Designing an antibody Fv against a DUF4351 domain-containing protein from Rosistilla oblonga

Target sequence: MPTIAEEWKEEGRQEGRQEGRQEGAMIGQVLAYQQFLGRPTSGEEALLAMESGELRALFQQLDAEFRKLRR

Starting Fv, with the heavy chain (HC) and light chain (LC) each numbered sequentially: VH: EVQLVESGGGLVQPGGSLRLSCAASGFTVSDRSIHWVRQAPGKGLEWVASIKPSVGSTYYADSVKGRFTISADTSKNTAYLQMNSLRAEDTAVYYCARLGDGDSPGAFQYWGQGTLVTVSS VL: DIQMTQSPSSLSASVGDRVTITCRASQSNVIGLAWYQQKPGKAPKLLIYSFTNLASGVPSRFSGSRSGTDFTLTISSLQPEDFATYYCQQFTPDNIYTFGQGTKVEIK

Predicted starting complex, target first:
């Protein structure tokens, strides 16, 4: 039987992998929005350096701006 | 409880070097960005540098680029600021700081008490 | 060149007054804007984050607002404990953090 500590370590690894995939997808969306909107493009390294709340705030601002351009 | 404790400040001559430490507790340094913010006597706040240890990214204010190096030792849960080629205008209280939890983009919720660096002959 | 221009540099006001402090960003790509209070000999204390959100434990007399690149901190009814220096601070996509020059608020 795994210990509680072993279960917590495995849960942490699974959450880290899922968060990495979600963060990678958001980074791709930010880069695409920046390119489409003609904004200065952040490099992937700069977006990876943001904390997740910062990246989310940037994404939400770009997404709102993109949606305003639709006719 | 999140805590940040700076150390390593002191008196140093122009052109000298000093290393500051920021010991963190209540969170794991490898999971968060750590920042240095300084305040010259009687002056305002100036952001200096940041590190995100999980990806190894570092950023610097133009005023310190090429002279200061931010680093982290995750095994000691500590960030460092190596300051080289020090100038009189680097005299300041140096704070380490961390962003708040949740959706507070770019806002420093947690601050240390500060450590004084005096650059004078 | 990312800069925050904060005004006024100082002001004097009476208890009960409405106080307004402004910051202007040099660029329109501000992701986040925060306001801090700092009392002599202490580290800054976060008041407002994300332009308008009140930090935990901060009295409701403090509020933040945004109009384009102009940002405002308002104290609706100044109290004696609000004697302090106030700073705005922005964050942009370049991972650069920039503070305003500060506003010293003196009571009376």
């Amino acid at each position: 039987m795994p210990t509680i500590a072993e279960e917590w370590k495995e849960e942490g690894r699974q959450e880290g992998r899922q968060e990495g995939r979600q963060e990678g997808a958001m980074i791709g969306q930010v880069l695409a929005y920046q390119q489409f909107l003609g904004r200065p493009t952040s490099g992937e390294e700069a977006l990876l350096a943001m904390e997740s709340g910062e990246l989310r705030a940037l994404f939400q601002q770009l997404d709102a701006e993109f949606r305003k351009l639709r006719r | 409880e999140v805590q940040l404790v700076e150390s390593g400040g002191g008196l140093v001559q122009p052109g000298g070097s000093l290393r500051l430490s920021c010991a963190a507790s209540g969170f794991t340094v490898s999971d968060r960005s750590i920042h240095w913010v300084r305040q010259a006597p009687g002056k305002g706040l100036e952001w200096v540098a940041s590190i995100k240890p999980s990806v190894g990214s570092t950023y610097y204010a133009d005023s310190v680029k090429g002279r200061f190096t931010i680093s982290a030792d995750t095994s000691k849960n500590t960030a460092y600021l190596q300051m080289n080629s020090l100038r009189a205008e680097d005299t300041a209280v140096y704070y380490c700081a961390r962003l708040g939890d949740g959706d507070s983009p770019g806002a420093f919720q947690y601050w240390g008490q500060g450590t004084l660096v005096t650059v004078s002959s | 060149d990312i800069q925050m221009t904060q005004s006024p540099s100082s002001l004097s006001a009476s208890v009960g007054d409405r106080v307004t402090i402004t910051c202007r960003a040099s660029q329109s790509n501000v992701i986040g804007l925060a306001w801090y209070q700092q009392k002599p000999g202490k580290a800054p204390k976060l008041l407002i984050y994300s332009f308008t959100n009140l930090a935990s434990g901060v009295p409701s007399r403090f509020s933040g607002s945004r109009s384009g690149t102009d940002f405002t901190l308002t104290i609706s009814s100044l109290q004696p404990e609000d004697f302090a220096t106030y700073y705005c601070q922005q964050f942009t996509p370049d991972n650069i953090y920039t503070f305003g020059q500060g506003t010293k608020v003196e009571i009376k």

All structures and binding effects here are computed estimates that only experiments could confirm.

1. I'd call LC I31L + Y97F a heavy loser for predicted binding to the target. In the starting design, LC I31 in CDR-L1 rested against target A57 and L58 and hydrogen-bonded through its backbone to target Q61, while LC Y97 in CDR-L3 hydrogen-bonded to target E54. The variant could not be placed reliably on the target, so there were no new contacts to read. Leucine moves the side-chain branch outward and phenylalanine lacks the hydroxyl, but this design alone could not separate their effects.

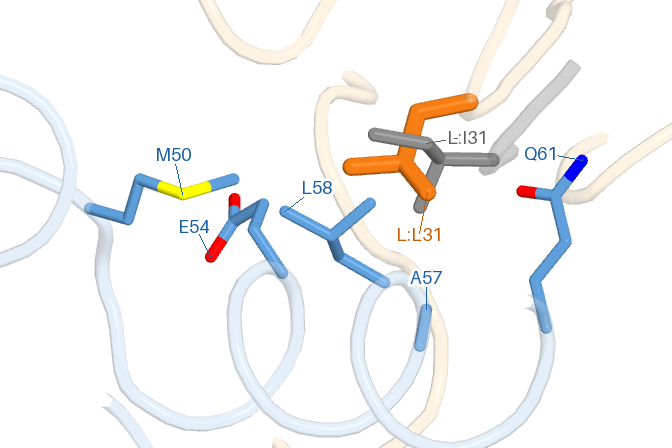
LC I31L near target M50, E54, A57, L58 and Q61, with the old side chain in gray, the new one in orange and target residues in blue. Dashes in these pictures mark polar contacts in a single prediction; the text goes by what most predictions agree on, which may be fewer bonds.

2. Variant LC F91L behaved as a severely compromised binder in the prediction. The LC F91 ring, in CDR-L3, had lain against target M50 and E54, and with leucine no convincing binding arrangement emerged. Hydrophobicity alone was apparently not enough, and I suspect the site needed the breadth of a flat ring. The starting design remained the running best.

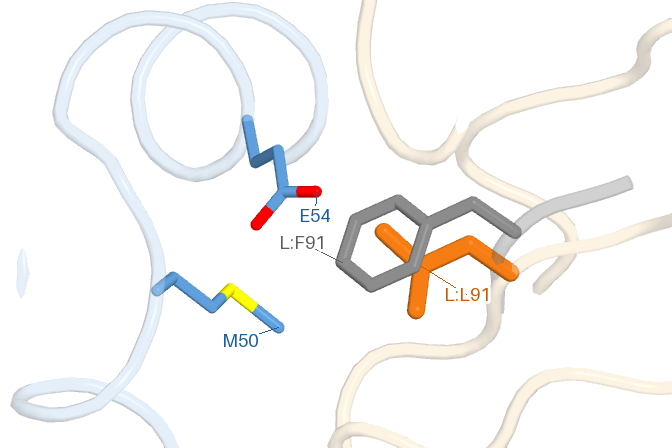
LC F91L with target M50 and E54.

3. Flag on LC Y97F alone: a large predicted affinity loss. Removing the hydroxyl took away the group that hydrogen-bonded to target E54, and again the modelled complex was unreliable. The acid probably needed a polar partner here. This change was enough to account for the first design's result, which left LC I31L unjudged.

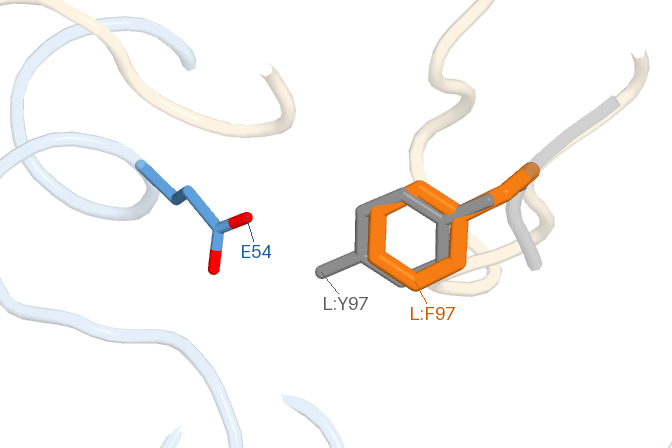
LC Y97F beside target E54, with the variant laid onto the earlier design's pose.

4. Binding was evaluated for LC Y97R, which was predicted to help. The tyrosine's hydrogen bond to target E54 became a salt bridge. Arginine both donates hydrogen bonds and complements the carboxylate's charge, which would explain the order at this position: phenylalanine poorest, tyrosine in between and arginine on top. The change was carried into the new running best.

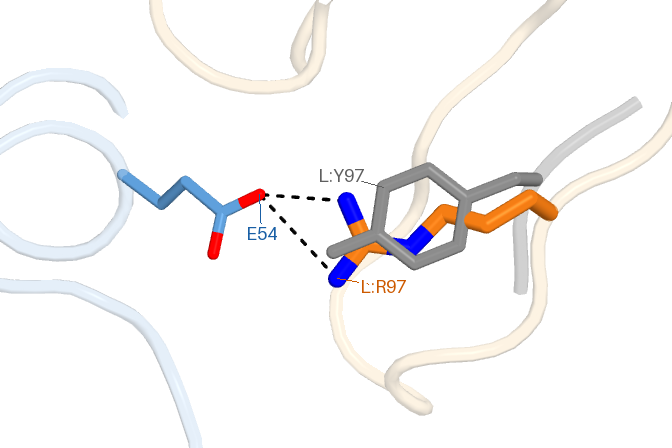
LC Y97R beside target E54.

5. The complex between the target and the LC I31N variant was modelled as less tight than that of the running best. Asparagine still touched target L58, but the packing on target A57 and the backbone hydrogen bond to target Q61 were gone. A polar amide was probably a poor cover for this nonpolar patch of helix. HC R32 picked up some packing on target E51, evidently too little to compensate, and isoleucine stayed.

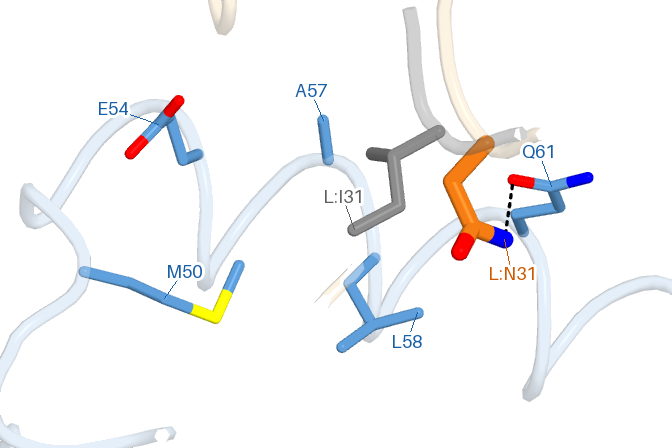
LC I31N with target M50, E54, A57, L58 and Q61.

6. I'd call LC F91Y a loser for predicted binding. Tyrosine stayed against target E54 but left target M50, and both HC P105 and LC I31 came off target A57. My reading was that the extra hydroxyl did not fit and shifted the neighboring loops. Keeping the ring cost less than leucine had, but phenylalanine suited the site better than either and was retained.

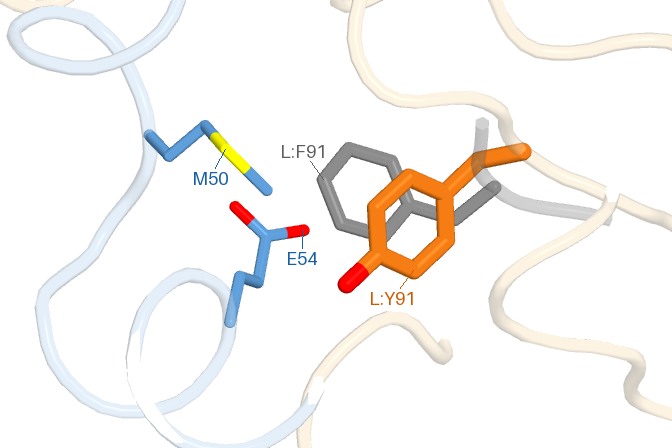
LC F91Y with target M50 and E54.

7. Variant HC R32Y was computed to be a weaker binder. HC R32, in CDR-H1, had formed a salt bridge with target E51, whereas tyrosine only grazed that residue. Losing the complementary charge was the likely cause, and the arginine was kept.

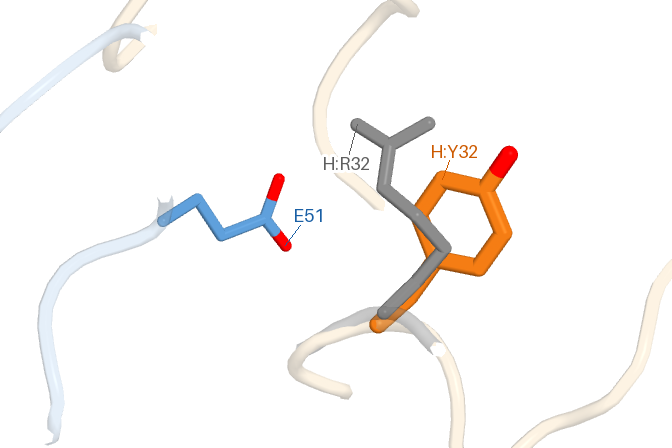
HC R32Y beside target E51.

8. Flag on HC S33R: a predicted drop in affinity. The CDR-H1 serine had packed against target E51 and hydrogen-bonded to it through the main chain. Arginine kept that arrangement, added packing on target A49 and hydrogen-bonded to the A49 backbone, so the contacts did not explain the loss. It made no salt bridge, however, and may have paid to bury a bulky charged group without a partner. Serine stayed.

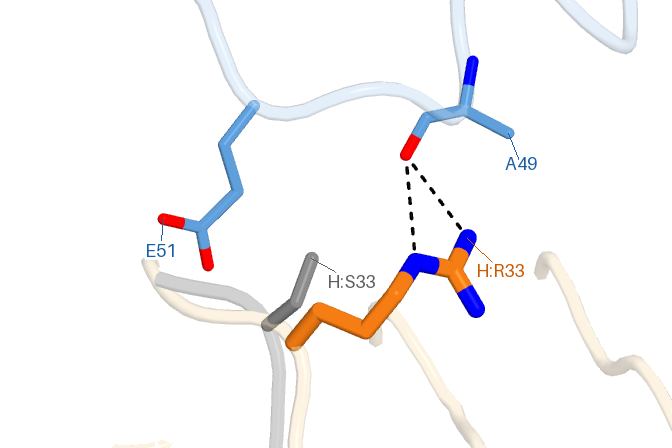
HC S33R with target A49 and E51.

9. Binding was evaluated for HC K52R + LC I31V, and the pair was predicted to improve it. HC K52, in CDR-H2, had hydrogen-bonded to the backbone of target L48 and M50 and packed on target A49. Arginine gave up that packing, kept the hydrogen bonds and added a salt bridge to target E23, as its broad guanidinium can serve several acceptors at once. LC V31, beta-branched like isoleucine, preserved the contacts with target A57, L58 and Q61. The salt bridge was a plausible source of the gain, but neither change was tested alone. Both entered the running best.

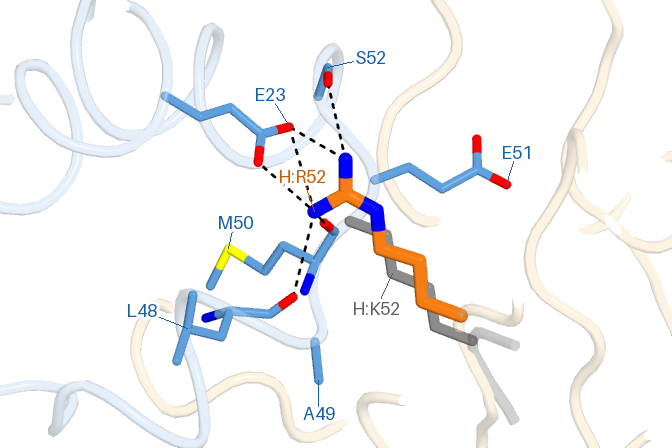
HC K52R with target E23, L48, A49, M50, E51 and S52.

10. The complex between the target and the LC T92G variant was expected to be tighter than that of the running best. Threonine and glycine alike only brushed target M50, and LC N95 lost its hydrogen bond to the backbone of target A46, so the contacts offered no explanation. Glycine may have let CDR-L3 settle into a more comfortable shape. This design became the running best.

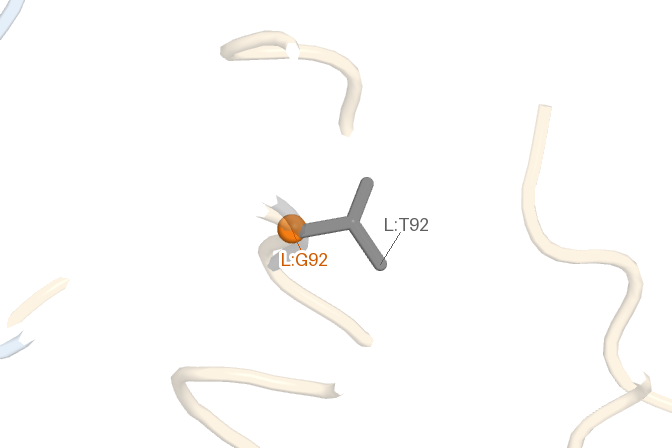
LC T92G, with no target residue near enough to be drawn.

11. I'd call LC D94P a loser for predicted binding, by a wide margin. The CDR-L3 aspartate had only skimmed target S42 and A46, and proline made no consistent contact. Around it, LC P93 lost its backbone hydrogen bond to target S42, LC N95 stopped packing on target A46 and HC Y59 left target E45. LC N95 regained its hydrogen bond to the A46 backbone and HC R52 packed on target A49, but that did not offset the losses. A second consecutive proline probably distorted the loop, and the change was dropped.

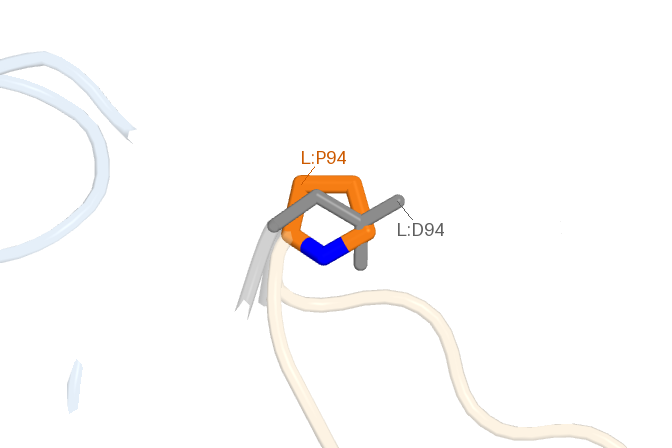
LC D94P, with no target residue close enough to appear.

12. Variant HC P105H + LC V30N behaved as a poorer binder in the calculation. HC P105, in CDR-H3, had sat against target E54 and A57. Histidine kept only A57, and neighboring HC G106 lost its backbone hydrogen bond to E54. In CDR-L1, LC N30 made the same backbone hydrogen bond to target Q61 as valine had. I suspected the loss of proline's compact, rigid ring, though the pairing prevented a firm assignment. Neither change was kept.

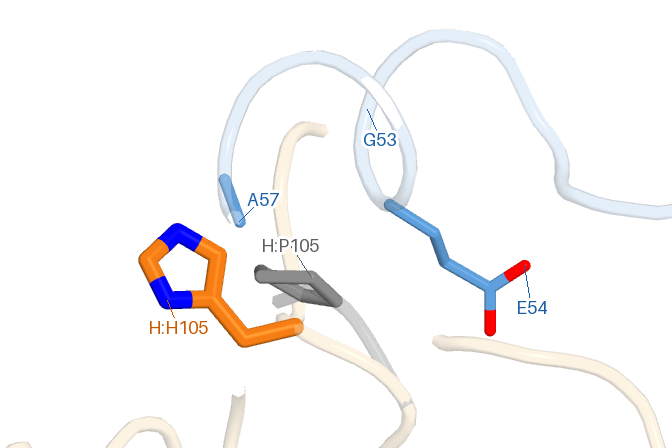
HC P105H with target G53, E54 and A57.

13. Flag on HC S57A: probably a no-op for predicted affinity. Alanine kept this CDR-H2 position against target A49 but lost serine's hydrogen bond to the backbone of target L48. That bond seemed to be worth little, perhaps because HC R52 also engaged the L48 backbone. The running best kept its serine.

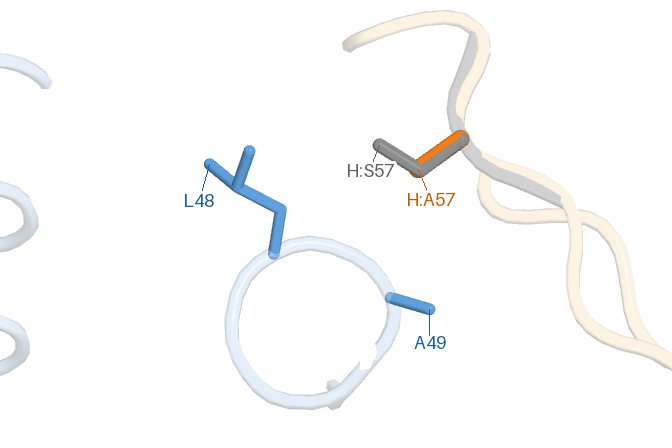
HC S57A with target L48 and A49.

14. Binding was evaluated for HC G106R, which was predicted to hurt it badly. The CDR-H3 glycine had hydrogen-bonded through its backbone to target E54, and with arginine no dependable complex was found. That close approach may have left no room for a side chain, or required a backbone shape peculiar to glycine. A nearby acid was not reason enough for a positive charge, and glycine stayed.

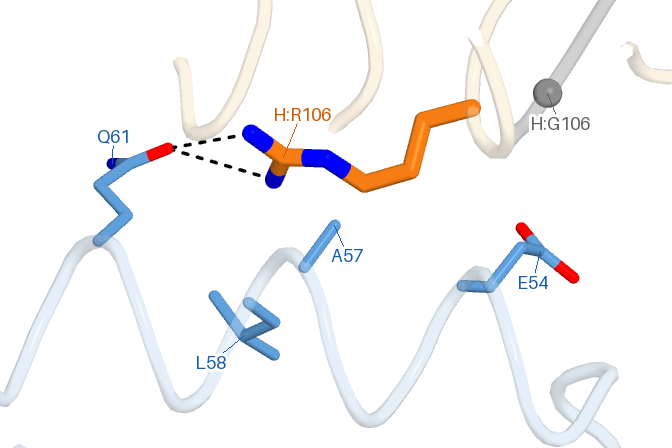
HC G106R with target E54, A57, L58 and Q61.

15. The complex between the target and the HC P105T + LC P93I variant was predicted to be looser than that of the running best. Threonine, like histidine, held target A57 but lost target E54. LC I93 kept the proline's backbone hydrogen bond to target S42 and its packing on target L58, and also reached target P40. Elsewhere, LC N95 gained target A49, the hydrogen bond to target Q61 passed from LC V30 to V31, LC V31 left target A57 and HC Y59 left target E45. The repeated loss at E54 pointed toward HC P105, but neither change was isolated, and both were discarded.

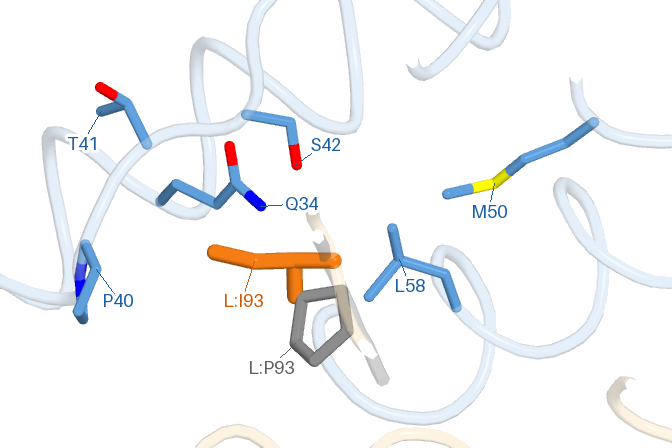
LC P93I with target Q34, P40, T41, S42, M50 and L58.

The best design overall was design 10, carrying HC K52R and LC I31V + T92G + Y97R. Its interface was modelled with confidence, and its predicted binding was far better than that of the starting Fv.

Final sequences: VH: EVQLVESGGGLVQPGGSLRLSCAASGFTVSDRSIHWVRQAPGKGLEWVASIRPSVGSTYYADSVKGRFTISADTSKNTAYLQMNSLRAEDTAVYYCARLGDGDSPGAFQYWGQGTLVTVSS VL: DIQMTQSPSSLSASVGDRVTITCRASQSNVVGLAWYQQKPGKAPKLLIYSFTNLASGVPSRFSGSRSGTDFTLTISSLQPEDFATYYCQQFGPDNIRTFGQGTKVEIK

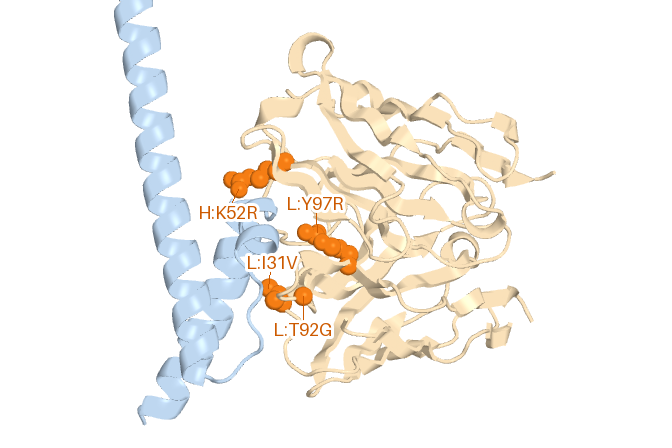
The whole final complex, with the target in pale blue, the binder in pale orange and side chains that differ from the start as orange spheres.

For this target, the predictions favored arginines placed to form salt bridges with its glutamates: LC R97 with E54, HC R32 with E51 and HC R52 with E23, the last also bonding to the target's L48 and M50 backbone. Target E54 was the hub, further enclosed by HC L99, P105 and G106 and by LC F91. The nonpolar surface suited phenylalanine at LC 91 over target M50, and valine or isoleucine at LC 31 over target A57 and L58. Small residues were preferred at HC 33, HC 106 and LC 92, while HC 57 accepted serine or alanine. The prolines at HC 105 and LC 93 looked worth keeping, though they were only replaced in paired changes.

The predictions argued against leaving target E54 without a polar partner at LC 97, removing the charge at HC 32, shrinking or hydroxylating LC F91, putting a polar amide at LC 31, adding arginine at HC 33 or 106, and stiffening CDR-L3 with proline at LC 94.